Client: The target is cytokinin riboside 5'-monophosphate phosphoribohydrolase from Chloroflexota. Its site mixes greasy side chains with charged groups and exposed backbone, so how does a binder bury the former without stranding the latter?

The target sequence is MNHLTSVCVFCGASAGTRPVYREAAAQLGRELSARRIRLIYGGGSVGLMGELARACLQHQGEVIGVIPHPLTARETSGEPVGEWIVVDTMHERKATMASLADAFIALPGGFGTLEELFESITWGQLGIHRKPIGILNVAGYFDPLLTLIDHAVAEGFIAPLYRQLFVVADTPITLLDRLAEHETPPGLVQWLSADET

The starting 82-residue minibinder is SRFYFLYLLFKELMENNPDIKEKVSKMSDEEFVKFARKLFKLLLRELKGIDAGDGDEFYDEEIREEVEELVDLAYEWWKENR

Modelled complex:
């Protein structure tokens, strides 16, 4: 059982083509606040990022954005949403977000969101972290990705054990429940540290 | 250093794995250096597709130098944090 006190969410700077994406982001923000789970995110104010952060704050939740140095963050909107932590590099931003969070969630998004999701999965496979990872599969958005991942397992490029690095659900409530119950498999580094030869 | 990010990952690994950090804190200097070398070889293989060598051996002198630089950084961090 994982005690979730903070969750890092990866999501799009766009809101997508259908209202269901915005509604799912808002629902997640409300549910995080209802459970007193702190939101850790990239600090954007537009698209699904903005919907998520505003919904969390509107329901009296805590929100921490991890922002690149202002001179390198050209698209920083006017008013901050929640609290900010300013870092110097994108590596520090990703490391800081991961350090603050007990779990990760991906909402729908583009290449940046997918990059962040796969990085967290890769770090889990290596054992850099042992935190649960969730995919909020809004309206089947991630179905093609999940098919590709299952294909990679079948073709021998992903070990079946590491398919277990993440859980999937269609709603925020179910996803958060699954994250709390999830047992993250040991990563490659845990095997290395156990072998003292 | 083109692999400096691996040192950052080493630090994140220690922060996120108290059981490993405790184990490592009890190592001798020689044991730690050997562990760090194995770790950076693993990360190079998994993240960059570079097979640095078996055991304590290196296939390439330039890669050996880069791994040893990472080991030196990790060793200095370890001395300050043990």
């Amino acid at each position: 059982m994982n005690h979730l006190t903070s969750v890092c969410v990866f999501c799009g700077a766009s809101a997508g083509t259908r209202p269901v994406y915005r509604e799912a982001a808002a629902q997640l923000g409300r549910e995080l606040s209802a459970r007193r789970i702190r939101l850790i995110y990239g600090g954007g104010s537009v698209g699904l990022m903005g919907e998520l952060a505003r919904a969390c704050l509107q329901h009296q939740g805590e929100v921490i954005g991890v922002i690149p140095h202002p001179l390198t963050a050209r698209e920083t909107s006017g008013e901050p949403v929640g609290e900010w932590i300013v870092v110097d590099t994108m590596h520090e931003r990703k490391a800081t977000m991961a350090s603050l969070a007990d779990a990760f969630i991906a909402l729908p998004g583009g290449f940046g969101t997918l990059e962040e999701l796969f990085e967290s999965i890769t770090w889990g496979q290596l054992g850099i972290h042992r935190k649960p990872i969730g995919i909020l599969n809004v309206a089947g958005y991630f179905d093609p990705l999940l098919t590709l991942i299952d294909h990679a397992v079948a073709e021998g490029f992903i070990a079946p054990l590491y398919r277990q690095l993440f859980v999937v659900a269609d709603t925020p409530i179910t996803l958060l429940d699954r994250l709390a119950e999830h047992e993250t498999p040991p990563g490659l580094v845990q095997w290395l540290s156990a072998d003292e030869t | 250093s083109r692999f400096y990010f691996l040192y950052l990952l080493f630090k994140e690994l220690m922060e996120n794995n108290p059981d490993i950090k405790e184990k490592v804190s009890k190592m001798s200097d020689e044991e730690f250096v050997k562990f760090a070398r194995k770790l950076f070889k693993l990360l190079l293989r998994e993240l960059k597709g570079i097979d640095a060598g078996d055991g304590d051996e290196f296939y390439d002198e330039e890669i050996r130098e880069e791994v040893e630089e990472l080991v030196d950084l990790a060793y200095e961090w370890w001395k300050e944090n043990r």

Consultant: All structures and binding outcomes here are computer predictions, not measurements. At the start, the binder's first and third helices lie against target W123, L126, I128 and the stretch from L188 to S193. Binder residues around the end of helix 1 make polar contacts with target S99, R130, Q190 and nearby backbone. Each mutant is built on, and compared with, the best design so far, the incumbent.

Client: What does M27→Y do, in the loop after helix 2?

Consultant: Predicted binding is essentially unchanged, so the start remains the incumbent. Neither methionine nor tyrosine keeps a steady hold on the target. Binder F35 loses its packing and binder N17 a backbone hydrogen bond, without evident cost.

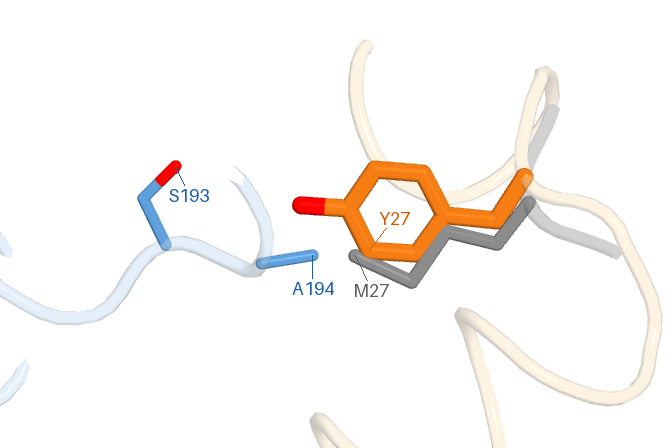
M27→Y near target S193 and A194, with the old side chain gray, the new one orange and target residues blue. The close-ups each come from a single predicted structure, whose polar contacts are dashed; the discussion ignores those that don't recur across predictions.

Client: And I20→F, in helix 2?

Consultant: It ranks far lower. Isoleucine rests against target S193, whereas the phenylalanine mutant cannot be placed reliably. The ring may be too bulky for that space.

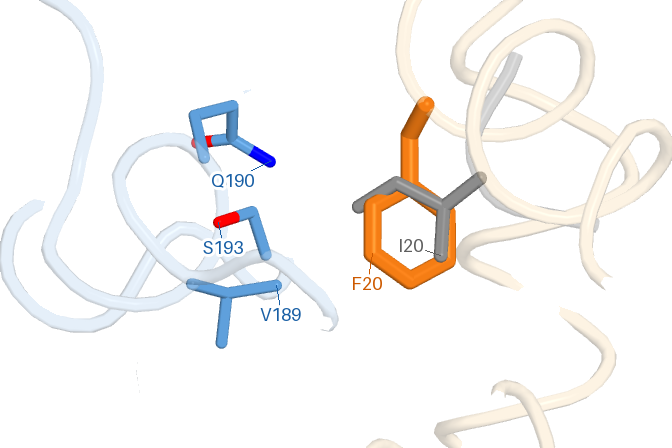
I20→F beside target V189, Q190 and S193.

Client: How about K23→D in the same helix?

Consultant: It ranks about level and is not kept. Lysine only grazes target S193 and A194, and aspartate only grazes S193. Some contacts shift elsewhere, but such a peripheral position seems to tolerate charge reversal.

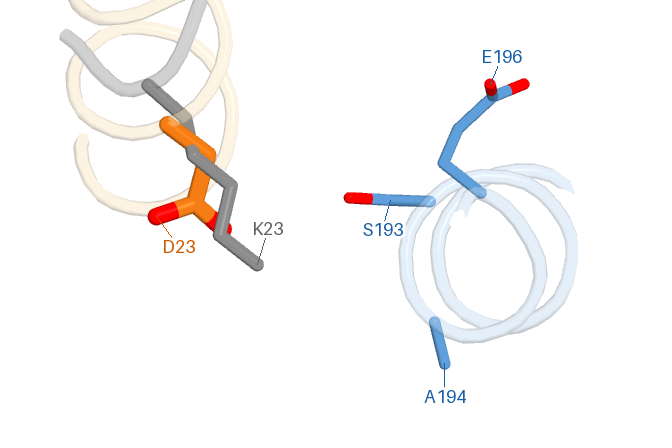
K23→D with target S193, A194 and E196.

Client: What happens with E46→L, in helix 3?

Consultant: Predicted binding is sharply reduced. Glutamate lies against target L126 and L188, so leucine might seem a natural match, yet it yields no dependable pose. Perhaps the position needs both a carbon stem for packing and a polar tip.

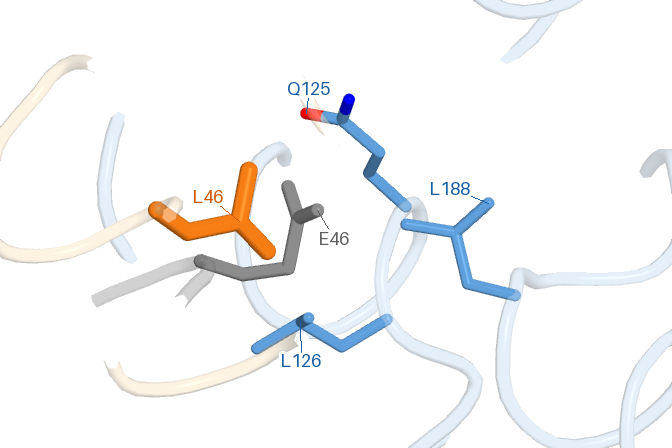
E46→L with target Q125, L126 and L188.

Client: And E12→F, in helix 1?

Consultant: This mutant is inferior by the score. Glutamate leans on target I128, while the arrangement with phenylalanine is uncertain. A rigid ring may fit poorly here, even beside a hydrophobic partner.

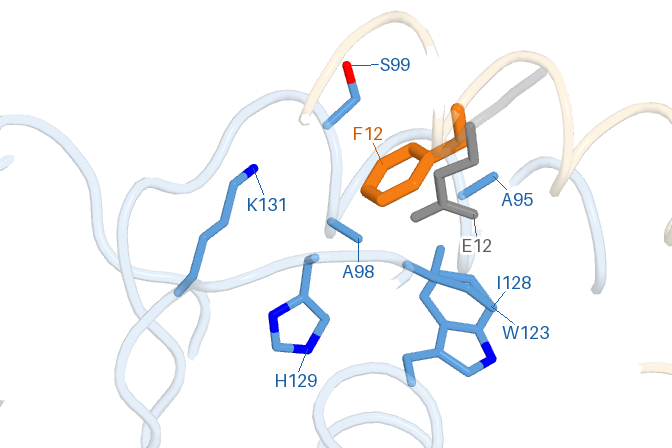
E12→F among target S99, W123, I128 and H129.

Client: What about E12→G?

Consultant: It is far less likely to bind, by the model, and has no trustworthy placement. Glycine removes the side chain that meets target I128 and tends to loosen helices, and either effect could contribute.

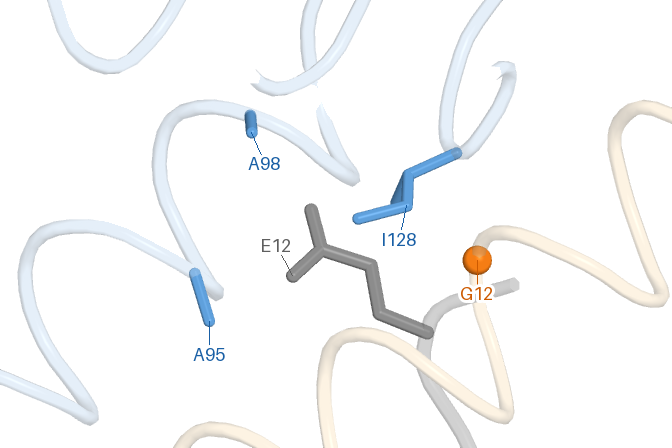
E12→G near target A95, A98 and I128.

Client: How does N17→L/E46→K fare, changing the loop after helix 1 along with helix 3?

Consultant: It ranks far lower, with no reliable complex. Binder N17 donates or accepts hydrogen bonds with target R130, Q190 and the backbone of G127 and I128, which a leucine side chain cannot do. Lysine meanwhile reverses the charge beside target L126 and L188. This pair cannot tell us how the blame divides.

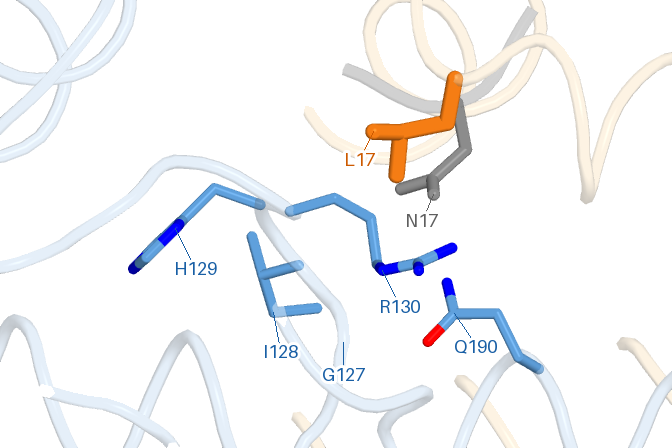
The N17→L replacement with target G127, I128, R130 and Q190.

Client: What does L42→A do in helix 3?

Consultant: Predicted binding is greatly reduced. Leucine nestles against target L188 and V189, and the alanine mutant has no convincing pose. A methyl group probably cannot reach across to that hydrophobic patch.

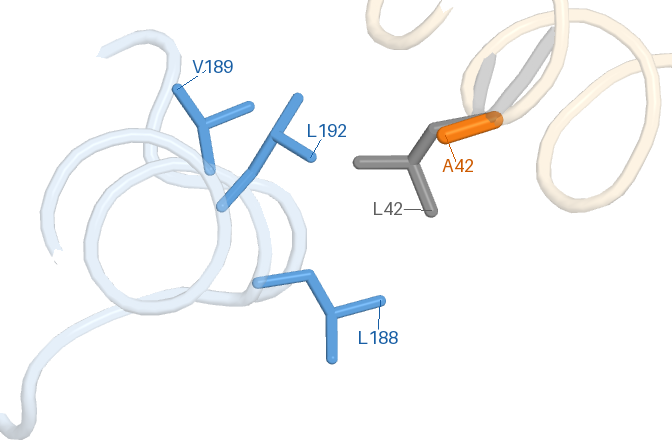
L42→A laid onto the earlier design's pose, with target L188, V189 and L192.

Client: And F35→W, also in helix 3?

Consultant: The modelled interface improves, making this the incumbent. Tryptophan keeps phenylalanine's contacts with target L192 and S193 and extends to A194, so its broader ring plausibly covers this stretch better. Binder E31 also reaches target A194, and binder L42 reaches L192. Binder K38 trades packing against L192 for a hydrogen bond to the target's S193 backbone, while binder I20 leaves S193.

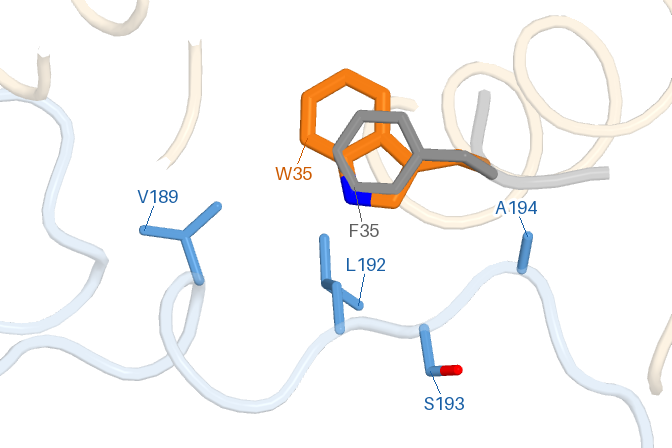
F35→W beside target L192, S193 and A194.

Client: With W35 in place, what about L13→I in helix 1?

Consultant: It ranks lower. Both isomers touch target I128 and V189, but the salt bridge from binder D19 to target R130 disappears, as does some packing by binder E31 and W35. Branching nearer the backbone may nudge the helix enough to disturb distant contacts.

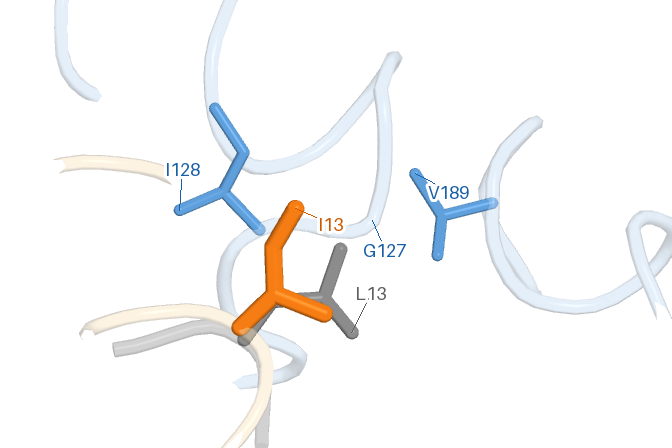
L13→I with target G127, I128 and V189.

Client: How does the loop replacement N17→Y compare?

Consultant: It is far inferior by the score. The incumbent's asparagine hydrogen-bonds to target Q190 and the G127 backbone while resting against R130. Tyrosine leaves the pose unresolved; its hydroxyl probably sits too far out to substitute for the compact amide.

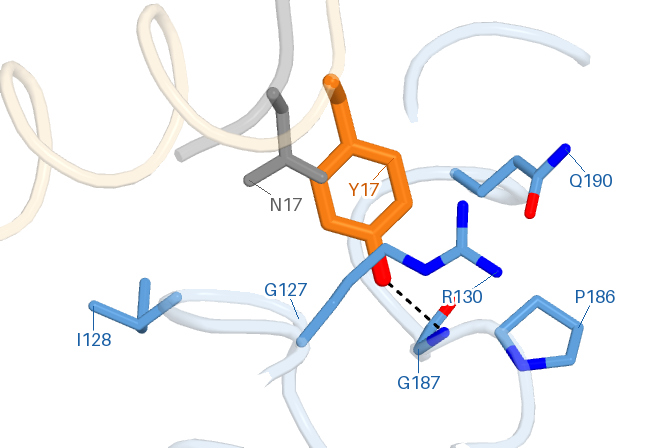
N17→Y among target G127, I128, R130 and Q190.

Client: What of M27→Y/L43→M, in the second loop and helix 3?

Consultant: Predicted binding is improved, and both replacements enter the incumbent. Binder L43 only brushes target L126 and I128, whereas methionine settles against L126, perhaps helped by its flexibility. Binder position 27 touches target A194 with either side chain, and binder K23 gains a hydrogen bond to the target's L192 backbone. M27→Y alone is neutral in the starting design, but it lacks the A194 contact there, so neither replacement can take sole credit.

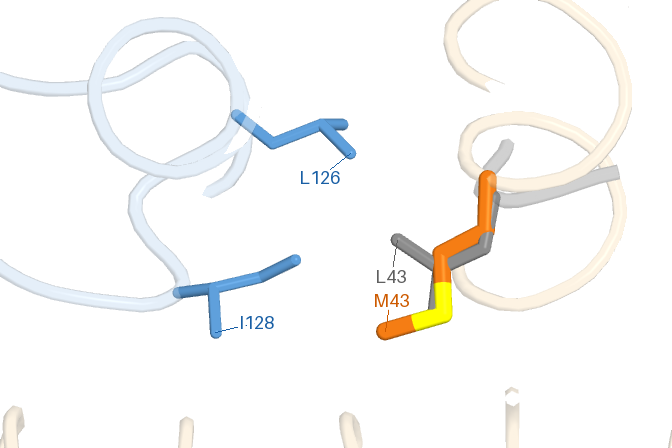
The L43→M replacement beside target L126 and I128.

Client: And E12→Y/K23→N, across helices 1 and 2?

Consultant: The modelled interface deteriorates. Glutamate touches target S99 and I128 and bonds to the S99 backbone. Tyrosine spreads further, onto target A98, W123 and H129, with hydrogen bonds to K131 and the A98 backbone. However, binder N23 lacks lysine's bond to target L192, and binder N16, N17 and D19 each lose a hydrogen bond, though N16 finds another at target K131. The new contacts may not repay that disruption, but the two replacements' effects cannot be separated.

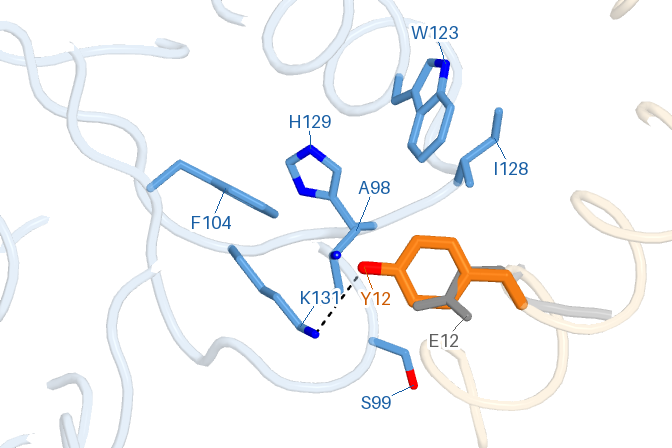
The E12→Y replacement among target A98, S99, W123, I128, H129 and K131.

Client: What does N17→L do by itself?

Consultant: By the model, it is much less likely to bind. Asparagine's hydrogen bonds to target R130 and the G127 backbone give way to glancing contact, and binder D19 loses its links to target R130 and Q190. This suggests that the amide supports the surrounding polar network as well as making its own bonds.

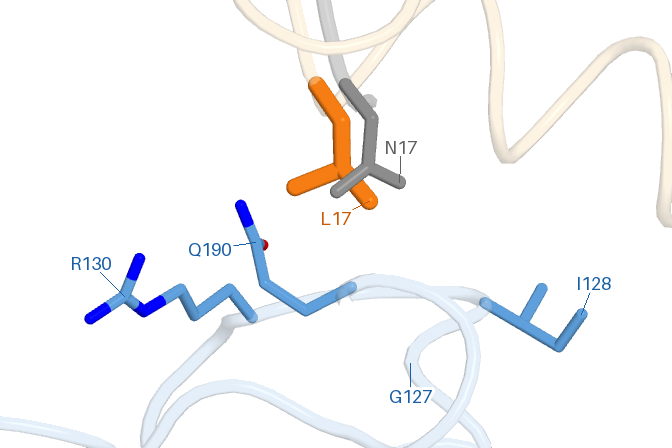
N17→L beside target G127, I128, R130 and Q190.

Client: How about W35→Q in helix 3?

Consultant: It ranks far below the incumbent. Tryptophan covers target L192, S193 and A194, while glutamine gives no credible placement. Taken with phenylalanine's intermediate standing, that points to a need for broad, largely nonpolar surface.

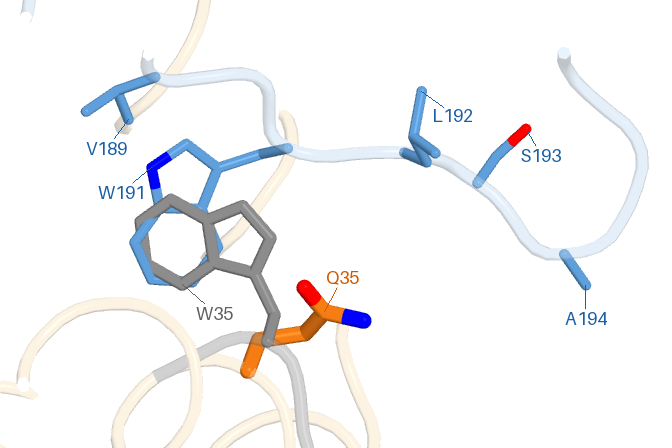
W35→Q with target W191, L192, S193 and A194.

Client: And E12→L in helix 1?

Consultant: It is superior by the score and becomes the incumbent. Leucine gives up the hydrogen bond to the target's S99 backbone but still lies against S99 and I128, and binder F5 gains contact with target K94. Since glycine and phenylalanine both rank below glutamate, a medium-sized, helix-friendly side chain seems to fit, and leucine may provide one without the cost of burying a charge.

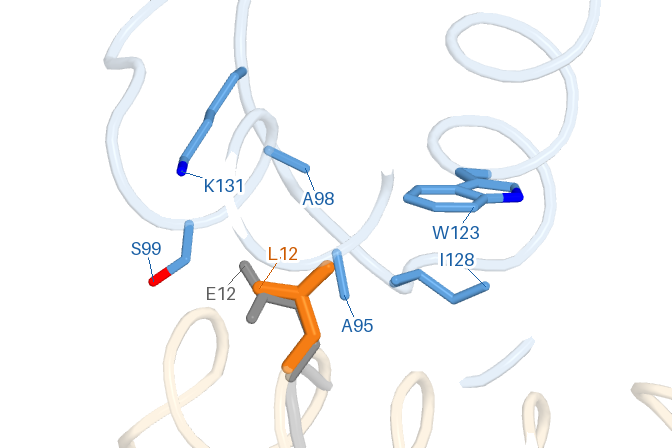
E12→L among target A95, A98, S99 and I128.

Client: What about L13→K next door?

Consultant: Predicted binding is steeply reduced. Leucine sits between target I128 and V189, and the lysine mutant finds no assured pose. Putting a charge between those hydrocarbon side chains is probably costly.

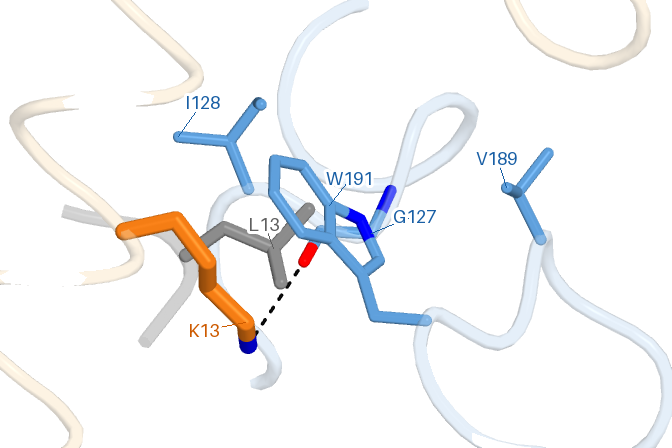
L13→K with target G127, I128, V189 and W191.

Client: Which design ranks highest overall?

Consultant: The one carrying E12→L/M27→Y/F35→W/L43→M. It ranks far above the start, and its interface is predicted with confidence.

Its sequence is SRFYFLYLLFKLLMENNPDIKEKVSKYSDEEFVKWARKLFKLMLRELKGIDAGDGDEFYDEEIREEVEELVDLAYEWWKENR

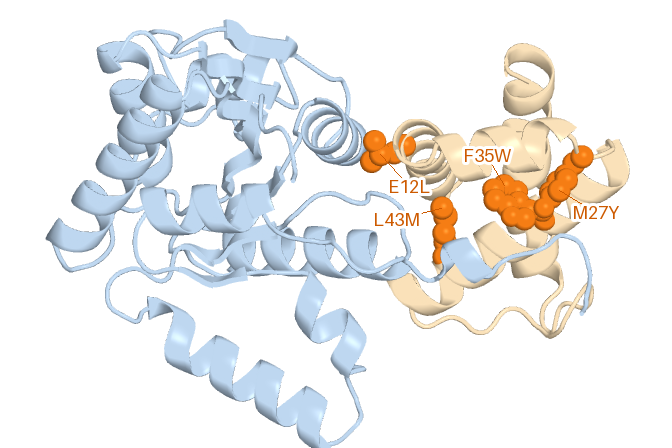
The whole final complex, with the target pale blue, the binder pale orange and side chains that differ from the start as orange spheres.

Client: So what does this target want from a binder?

Consultant: The predictions favor closely fitted hydrophobic side chains beside an intact polar network. On binder helix 1, that means leucines at 12 and 13 against target I128. On helix 3, it means tryptophan at 35 over target L192 to A194, and leucine at 42 against target L126, L188 and L192. Binder M43 and Y27 are favored as a pair.

For the polar part, the predictions favor a compact asparagine at binder position 17, bonding to target R130, Q190 and the G127 backbone, with binder D19 alongside forming a salt bridge to R130. They also favor glutamate at binder position 46, which in the final model both packs and hydrogen-bonds to target Q125.

In the binder, they argue against glycine or phenylalanine at 12, charge or altered branching at 13, a bulky ring at 17 or 20, and smaller side chains at 35 or 42. Nor is extra grease a general remedy: leucine at 17 or 46 sharply reduces predicted binding.